User: The target is a DUF4382 domain-containing protein from Algoriphagus.

Target sequence: MLLLACSAVAWSCNEFDSSPKALVNVLLIDAPAQWDSVIVEIQGIELEFVPNGREGEIQKIFLPYEPGDKQVDVSQLVGGTALPVARSEMQLGQITGITLRLGPGNSLFLDEDRYPLELPGGKTDYFQALDIDLESGISYDLVLDFDLEKSIQVTSPNPLILDFNPTISAYSGIGRGDLTGTTSPTDLRPVIYAIRNVDSVSTHVNTSGNFLFRLDPGNYTIYIDPKDIEYSDTLFNVEIKTGKTTPLDRITLTKK

Starting nanobody, numbered sequentially along the chain: QVQLAESGGGLVQAGGSLRLSCAASGRTFRTLLMGWFRQAPGKERDFVAGIMLPKDFSYYADSVKGRFTITRDNYKNTLYLQMDSLKPEDTAVYYCKGIFIHDEYDGELTVWGQGTLVTVSS

Folding the sequences together gives this model.
Amino acid sequence: MLLLACSAVAWSCNEFDSSPKALVNVLLIDAPAQWDSVIVEIQGIELEFVPNGREGEIQKIFLPYEPGDKQVDVSQLVGGTALPVARSEMQLGQITGITLRLGPGNSLFLDEDRYPLELPGGKTDYFQALDIDLESGISYDLVLDFDLEKSIQVTSPNPLILDFNPTISAYSGIGRGDLTGTTSPTDLRPVIYAIRNVDSVSTHVNTSGNFLFRLDPGNYTIYIDPKDIEYSDTLFNVEIKTGKTTPLDRITLTKK
Amino acid sequence: QVQLAESGGGLVQAGGSLRLSCAASGRTFRTLLMGWFRQAPGKERDFVAGIMLPKDFSYYADSVKGRFTITRDNYKNTLYLQMDSLKPEDTAVYYCKGIFIHDEYDGELTVWGQGTLVTVSS
């Protein structure tokens, strides 16, 4: 009699693992450059994780990038476009680091010519420290920002010679604010800089002229370089607040 | 390929003045940002003053507003920090920082100087 009631209740409790869990999504984004395309070979993501109650026991969890073609055009990941590169359901605990693992098949295209991008010293692993506490019932978006503006340096323009030094940042969306905007005309490829205290992050617009920043809260100067000598640059200030989207009115770039 | 060299540090009495210089040399990129940071003993490196060169816009940490003035000489490619009404709490190693961008190709380069010591005695 009592066993039947306990069995019914116990069985409904076991249909989903009753252990608290969090969903972690890893998203790749980029601050694009004026290259035709930049192809990066992505092998996967490694997370460093410390489960609750296991402090000092770092687990490394490798999440392979599973699409059949591991070659990704990272120069198109702009204007709010992000590439999901990994997803994991995790026990509660702390994520203490993330590593982007690259393969050797990296290249840049300009005017239909291909330029190989050699990893410096053959280094494949690009680690970023994190401090993210996983709570039950929350979905976490971890962002890897592959900064092309900082990752690719021209050392000679004729012949074109490039240094490739992958520059990655990583963050959770929690505690940040978004800055969104649109530039016109859409046939320009401006670079937008968010500047604070002689620090900058940059992005480009997508083909519709849209851009997105995810920034720590604070006051920023936004500088827009039109990358066209016939057009004037633009500068203005904005305040970013945690958990809020700050939408800008359309920014029309004007001829000098 | 850009190098920054600071000069002008030294010992000064409280209430005195110093002028720091930061000379940029090497292959030319267009300057986006230049500025000054400082690091007091046992503390993190803190922002002091910056200038955004495309628009010649200067900005300052609250602790130095009205006392410090950042300027530049584009002809000599040199950044200056005029420090007036110096206080003992201004004692630090002062670092020049520059952010440079390429006119023709995308590319952003961050460069730090080696630092110059400023000591303000009471």
């Amino acid at each position: 009699m009592l066993l039947l009631a306990c069995s019914a209740v116990a069985w409904s409790c076991n249909e989903f693992d009753s252990s608290p869990k969090a969903l972690v999504n890893v998203l790749l984004i980029d601050a694009p450059a004026q290259w035709d395309s930049v192809i990066v070979e992505i092998q996967g993501i490694e997370l460093e994780f410390v489960p609750n109650g296991r402090e000092g026991e770092i687990q490394k969890i490798f999440l392979p990038y599973e699409p059949g073609d591991k070659q990704v055009d990272v120069s198109q990941l702009v204007g709010g476009t992000a590439l999901p590169v990994a997803r994991s359901e995790m026990q509660l605990g702390q994520i203490t680091g993330i590593t982007l693992r690259l393969g050797p098949g990296n290249s840049l295209f300009l005017d239909e010519d291909r330029y190989p991008l050699e990893l410096p010293g053959g280094k494949t692993d690009y680690f970023q420290a994190l401090d993210i506490d996983l709570e039950s019932g929350i979905s976490y978006d971890l962002v890897l920002d592959f900064d092309l503006e900082k990752s690719i340096q021209v050392t000679s323009p004729n012949p074109l010679i490039l240094d490739f030094n992958p520059t990655i940042s990583a963050y959770s969306g929690i505690g940040r604010g978004d800055l969104t905007g649109t530039t016109s005309p859409t046939d320009l490829r401006p670079v937008i800089y968010a500047i604070r205290n002689v620090d900058s992050v940059s992005t480009h617009v997508n083909t519709s002229g849209n851009f997105l920043f995810r920034l720590d809260p604070g006051n920023y100067t936004i500088y827009i370089d039109p990358k066209d000598i016939e057009y004037s640059d633009t500068l203005f200030n904005v305040e970013i607040k945690t958990g809020k989207t700050t939408p800008l009115d359309r920014i029309t770039l004007t001829k000098k | 390929q850009v190098q920054l060299a600071e000069s002008g540090g030294g010992l000064v009495q409280a209430g005195g003045s110093l002028r720091l210089s930061c000379a940029a040399s090497g292959r030319t990129f267009r300057t986006l940002l230049m500025g000054w940071f400082r690091q007091a003993p046992g503390k993190e490196r803190d922002f002091v003053a910056g200038i955004m060169l495309p628009k010649d816009f200067s900005y300052y940490a609250d602790s130095v507003k009205g006392r410090f003035t950042i300027t530049r000489d584009n002809y000599k490619n040199t950044l200056y920090l005029q420090m007036d009404s110096l206080k003992p709490e201004d004692t630090a190693v002062y670092y020049c920082k520059g952010i440079f961008i390429h006119d023709e190709y995308d590319g952003e380069l961050t460069v730090w100087g080696q630092g110059t010591l400023v000591t303000v005695s009471s």

Reply: All structures here are models, and every effect on binding is a computed estimate that no experiment has checked.

User: What does E108->K in the binder's CDR3 do?

Reply: It is predicted to diminish binding. Binder E108 forms a salt bridge with target K150 and backbone hydrogen bonds with E149 and Q153. Lysine loses these and hydrogen-bonds only to target S200. A positive charge probably sits poorly beside K150. The starting design remains the baseline.

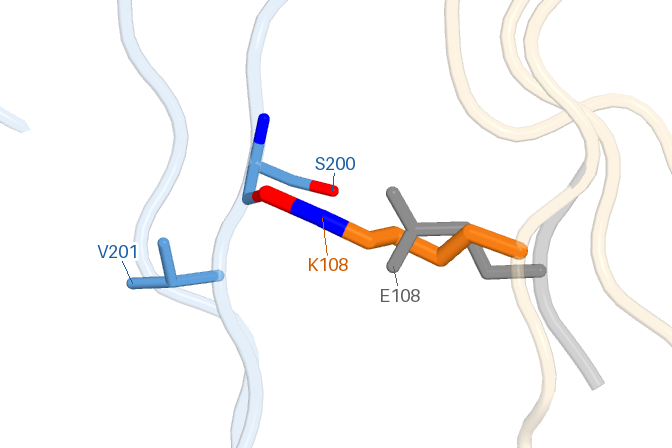
E108->K near target S200 and V201, with the old binder laid onto the new pose, the old side chain gray, the new one orange and target residues blue. In every panel, a dashed line is a polar contact in that particular model; some don't hold up in repeat predictions, and the text doesn't count them.

User: And G107->T, one position earlier?

Reply: This replacement is predicted to boost binding greatly. Binder G107 offers only a backbone hydrogen bond to target E149. Threonine keeps it and adds packing against target W35 and I152, while binder D106 gains a salt bridge with target K227. The small branched side chain likely fills a hydrophobic space that glycine leaves empty, and may steady the loop. This mutant becomes the baseline.

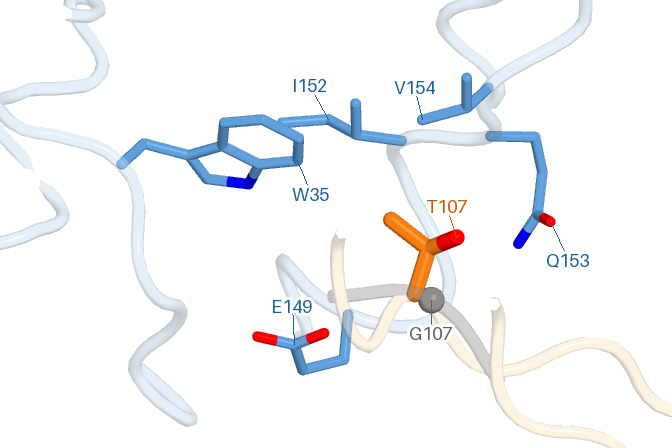
G107->T among target W35, E149, I152, Q153 and V154.

User: How about H102->W together with D106->E, both in CDR3?

Reply: The pair is predicted to diminish binding sharply. Binder H102 rests against target V154 and binder D106 pairs with target K227, but neither new residue holds a steady contact. Binder Y105 and T107 also lose some packing. Larger side chains may unsettle the loop, though the two effects cannot be separated. The baseline stays.

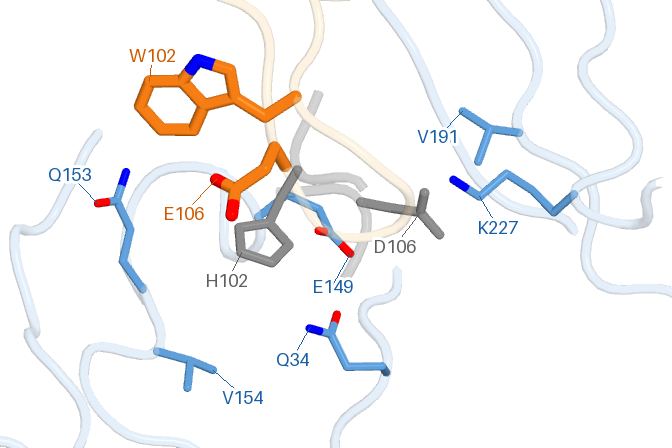
D106->E and H102->W with target Q34, E149, Q153, V154, V191 and K227.

User: What about M52->I in CDR2 with T110->D in CDR3?

Reply: Together they are predicted to boost binding. Like methionine, binder I52 lies against target I195 and L235, but it trades Y223 for T221. Binder T110 has no stable contact, whereas aspartate forms a salt bridge with target K150. Either the altered hydrophobic fit or the added charge pair could be responsible. Both join T107 in the new baseline.

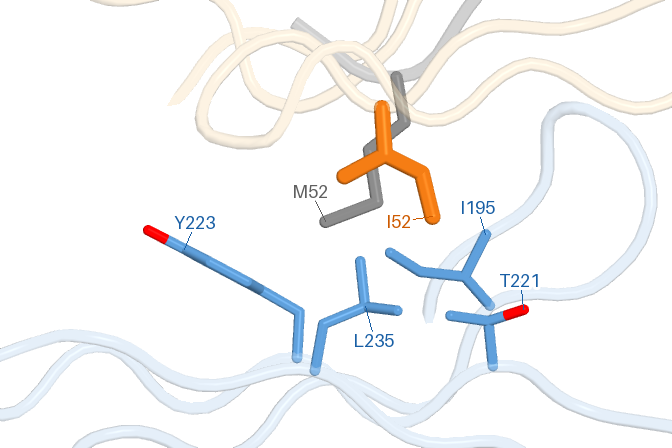
M52->I beside target I195, T221, Y223 and L235.

User: What happens with E108->L in CDR3?

Reply: Binding is predicted to diminish substantially. Leucine preserves the backbone hydrogen bonds and the packing on target E149 and K150, but cannot form the salt bridge. Binder T107 also slips off target I152. This polar site seems to suit a carboxylate better than a hydrocarbon of similar size, so E108 stays.

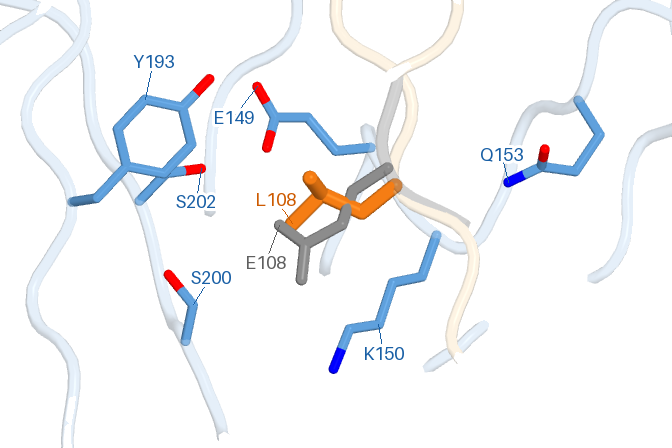
E108->L with target E149, K150, Q153, Y193, S200 and S202.

User: And if E108->L comes with F57->Y in CDR2?

Reply: That mutant is predicted to diminish binding too, though by less. Binder L108 again lacks the salt bridge and now leans on target E149 and Y193. Binder Y57 keeps phenylalanine's contact with target L235, adds T221 and hydrogen-bonds to N237. Tyrosine may offset some of leucine's cost, but its effect alone is unknown. Neither is kept.

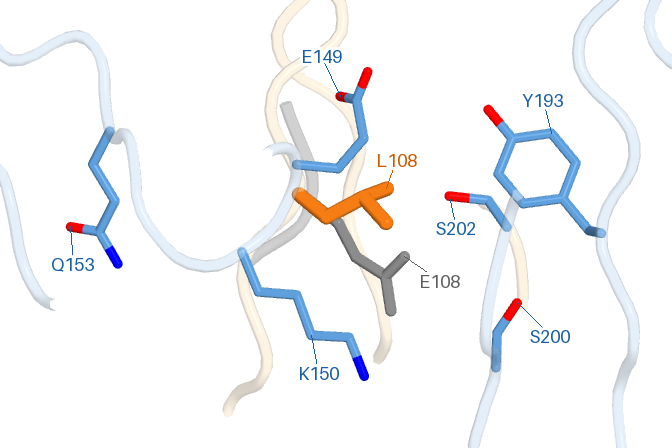
E108->L in the double mutant, with target E149, K150, Q153, Y193, S200 and S202.

User: What do L32->D in CDR1 and Y105->S in CDR3 do together?

Reply: They are predicted to diminish binding severely, and the mutant has no reliable modeled placement. In the baseline, binder L32 nestles against target Y193, I195 and Y223, while binder Y105 spreads over target Q34, W35, V154, P157 and L160. Putting a charge on one hydrophobic patch and removing a ring from the other could each be costly. Both are dropped.

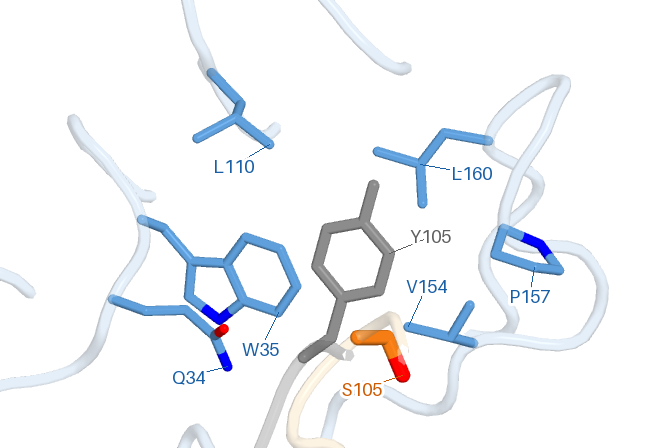
Y105->S laid onto the baseline's pose, with target Q34, W35, L110, V154, P157 and L160.

User: How does L33->V in CDR1 fare?

Reply: Predicted binding is about the same. Valine touches target I195 and V198 just as leucine does, so a slightly smaller aliphatic side chain appears sufficient. The baseline keeps L33.

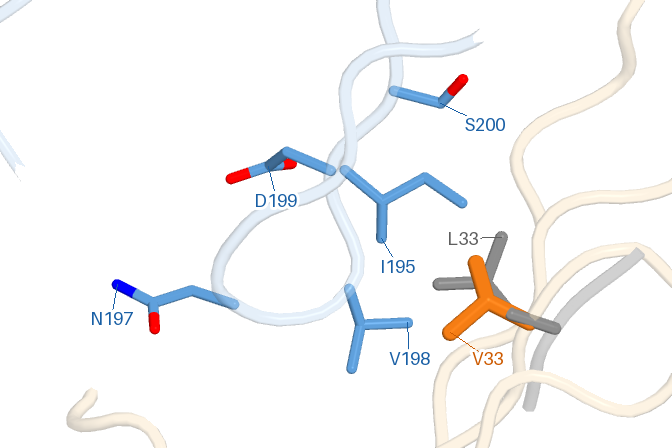
L33->V near target I195, N197, V198, D199 and S200.

User: Suppose L33->V is combined with I101->V in CDR3?

Reply: Again, predicted binding holds level. Binder V33 retains target I195 and V198, and binder V101 meets target Y193 as isoleucine does. Binder E108 exchanges its salt bridge with target K150 for a hydrogen bond to S202, which suggests that this particular bridge is dispensable when glutamate finds another polar partner. The baseline is unchanged.

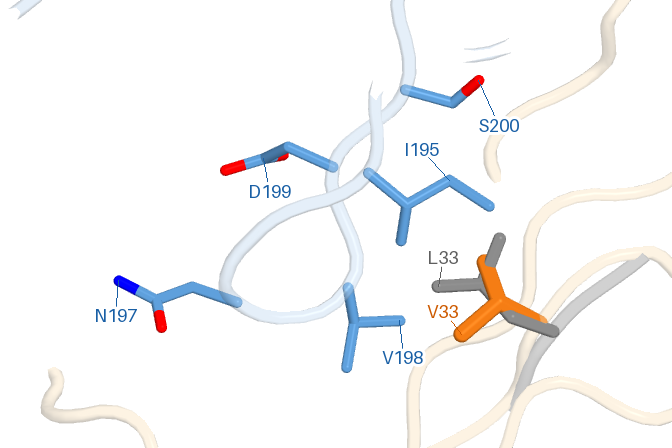
L33->V in the double mutant, with target I195, N197, V198, D199 and S200.

User: And I101->V alone?

Reply: It is predicted to leave binding essentially unchanged. Valine still reaches target Y193, so isoleucine's extra carbon seems to add little. Binder E108 makes the same switch from target K150 to S202. I101 stays.

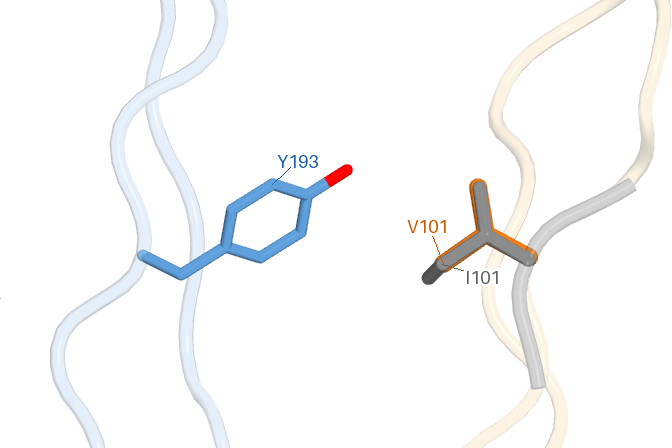
I101->V beside target Y193.

User: What does D110->F in CDR3 do?

Reply: It is predicted to diminish binding greatly. The ring lies against target K150 but cannot replace aspartate's salt bridge, and binder K97 loses its own bridge to target D199. A bulky nonpolar group probably disrupts this cluster of charges. D110 is retained.

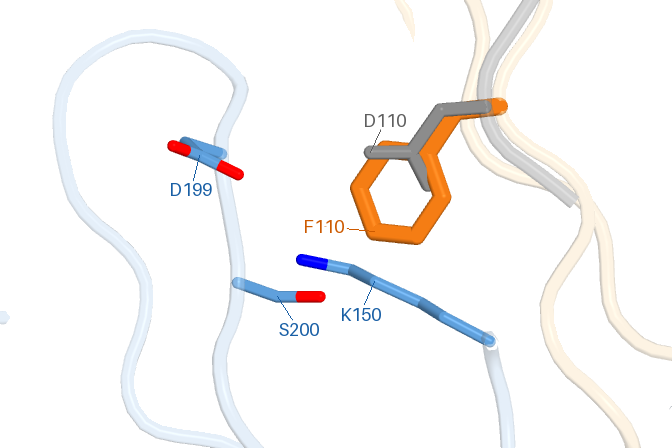
D110->F near target K150, D199 and S200.

User: What about G35->A, at the end of CDR1?

Reply: This replacement is predicted to diminish binding markedly. Both glycine and alanine only graze target V198, so the direct contact does not explain it. Binder L33 loses target I195 and binder F47 loses target N197, while binder D106 and E108 approach like charges on target D225 and E149, respectively. The methyl group may shift how the binder sits. G35 stays.

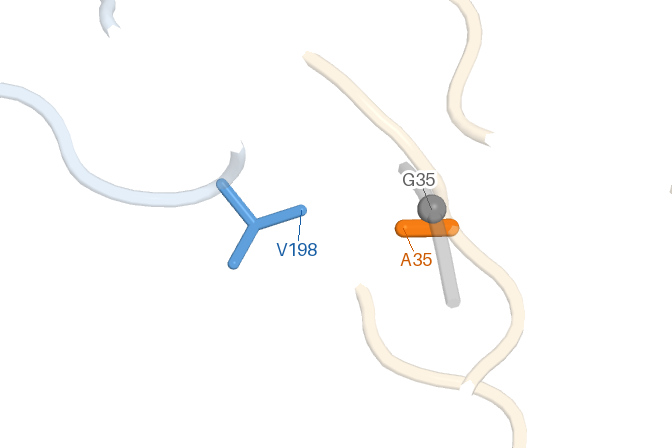
G35->A beside target V198.

User: How does Y59->I in CDR2 compare?

Reply: No real change in binding is predicted. Binder Y59 rests on target N197 and hydrogen-bonds to its backbone, whereas isoleucine merely brushes target T221. Binder F57 picks up a contact with T221 as well. Tyrosine's interactions apparently contribute little or are easily offset. The baseline keeps Y59.

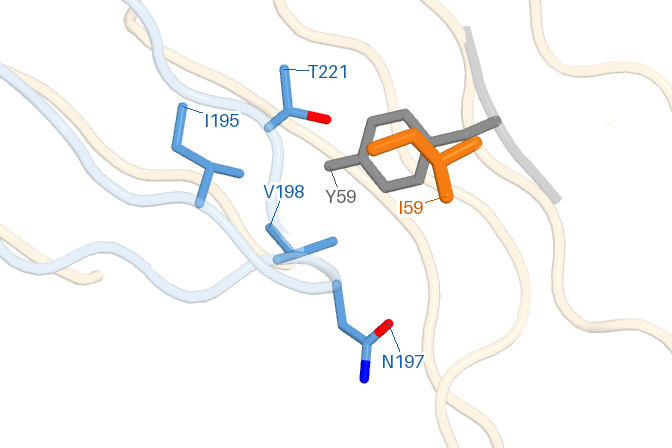
Y59->I with target I195, N197, V198 and T221.

User: What comes of L33->R in CDR1 with D106->N in CDR3?

Reply: The combination is predicted to diminish binding drastically, with no dependable bound arrangement to inspect. Arginine would bring a long, charged side chain to where binder L33 meets target I195 and V198. Asparagine would remove the charge that pairs binder D106 with target K227. Either could matter, and neither is carried forward.

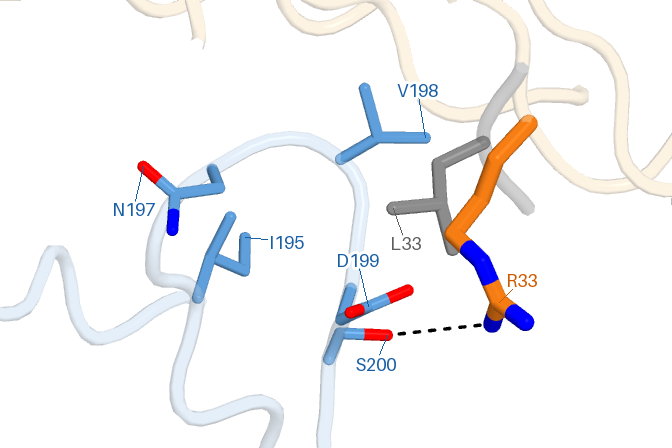
L33->R with target I195, N197, V198, D199 and S200.

User: And L33->F with G35->Y, both in CDR1?

Reply: These are predicted to diminish binding heavily, and the modeled position is too uncertain to assign contacts. Binder L33 and G35 both lie by target V198, so two aromatic rings would plausibly overcrowd that spot. The baseline stands.

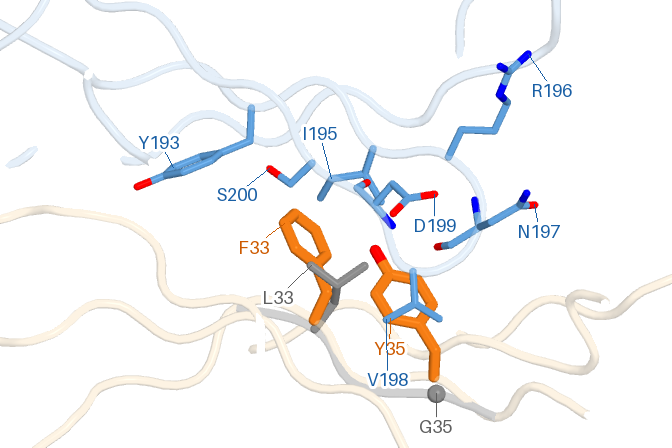
L33->F and G35->Y laid onto the baseline's pose, with target Y193 and I195 through S200.

User: What does L33->Y do on its own?

Reply: It is predicted to diminish binding sharply, again without a trustworthy pose. Here binder position 33 alone accounts for the loss. Since leucine and valine both fit against target I195 and V198, tyrosine is probably too bulky, and its hydroxyl may suit that surface poorly. It is not kept.

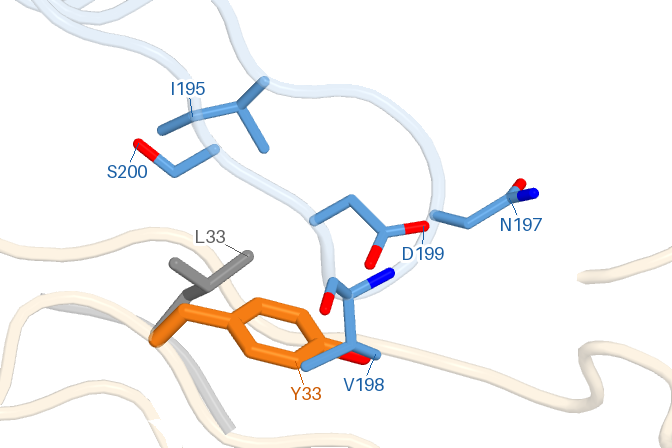
L33->Y laid onto the baseline's pose, with target I195, N197, V198, D199 and S200.

User: Which design is best overall, and what does this target want from a binder?

Reply: The best carries M52->I, G107->T and T110->D. It is predicted to bind far better than the starting nanobody, with moderate confidence in the modeled interface.

Final sequence: QVQLAESGGGLVQAGGSLRLSCAASGRTFRTLLMGWFRQAPGKERDFVAGIILPKDFSYYADSVKGRFTITRDNYKNTLYLQMDSLKPEDTAVYYCKGIFIHDEYDTELDVWGQGTLVTVSS

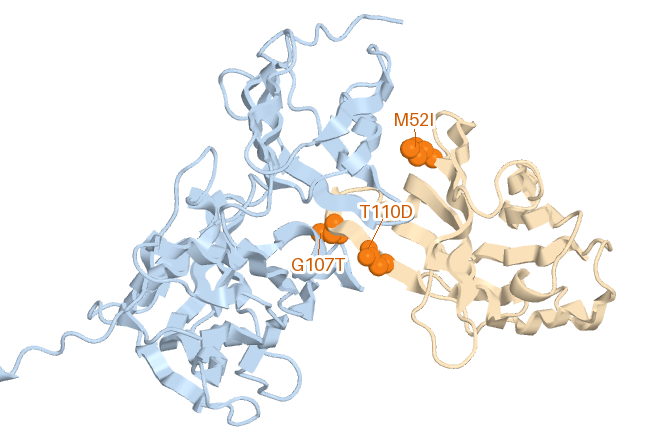
The whole final complex, with the target pale blue, the binder pale orange and side chains that differ from the start as orange spheres.

The predictions favor compact hydrophobic side chains over target Y193, I195, V198, Y223 and L235. The binder supplies L32 and I52, leucine or valine at 33, and isoleucine or valine at 101, with framework F37 and F47 also covering target V198. Binder position 35 does best as glycine, while 59 tolerates isoleucine.

In CDR3, the clearest predicted gain comes from threonine at 107, against target W35 and I152. Binder H102 and Y105 cover the neighboring surface around target V154, although their individual contributions are not isolated. Around these contacts, the models favor complementary charges: binder E108 and D110 near target K150, binder D106 by target K227, and binder K97 by target D199.

The predictions argue against tyrosine and probably other bulky residues at binder position 33, even a methyl group at 35, lysine or leucine at 108, and phenylalanine at 110.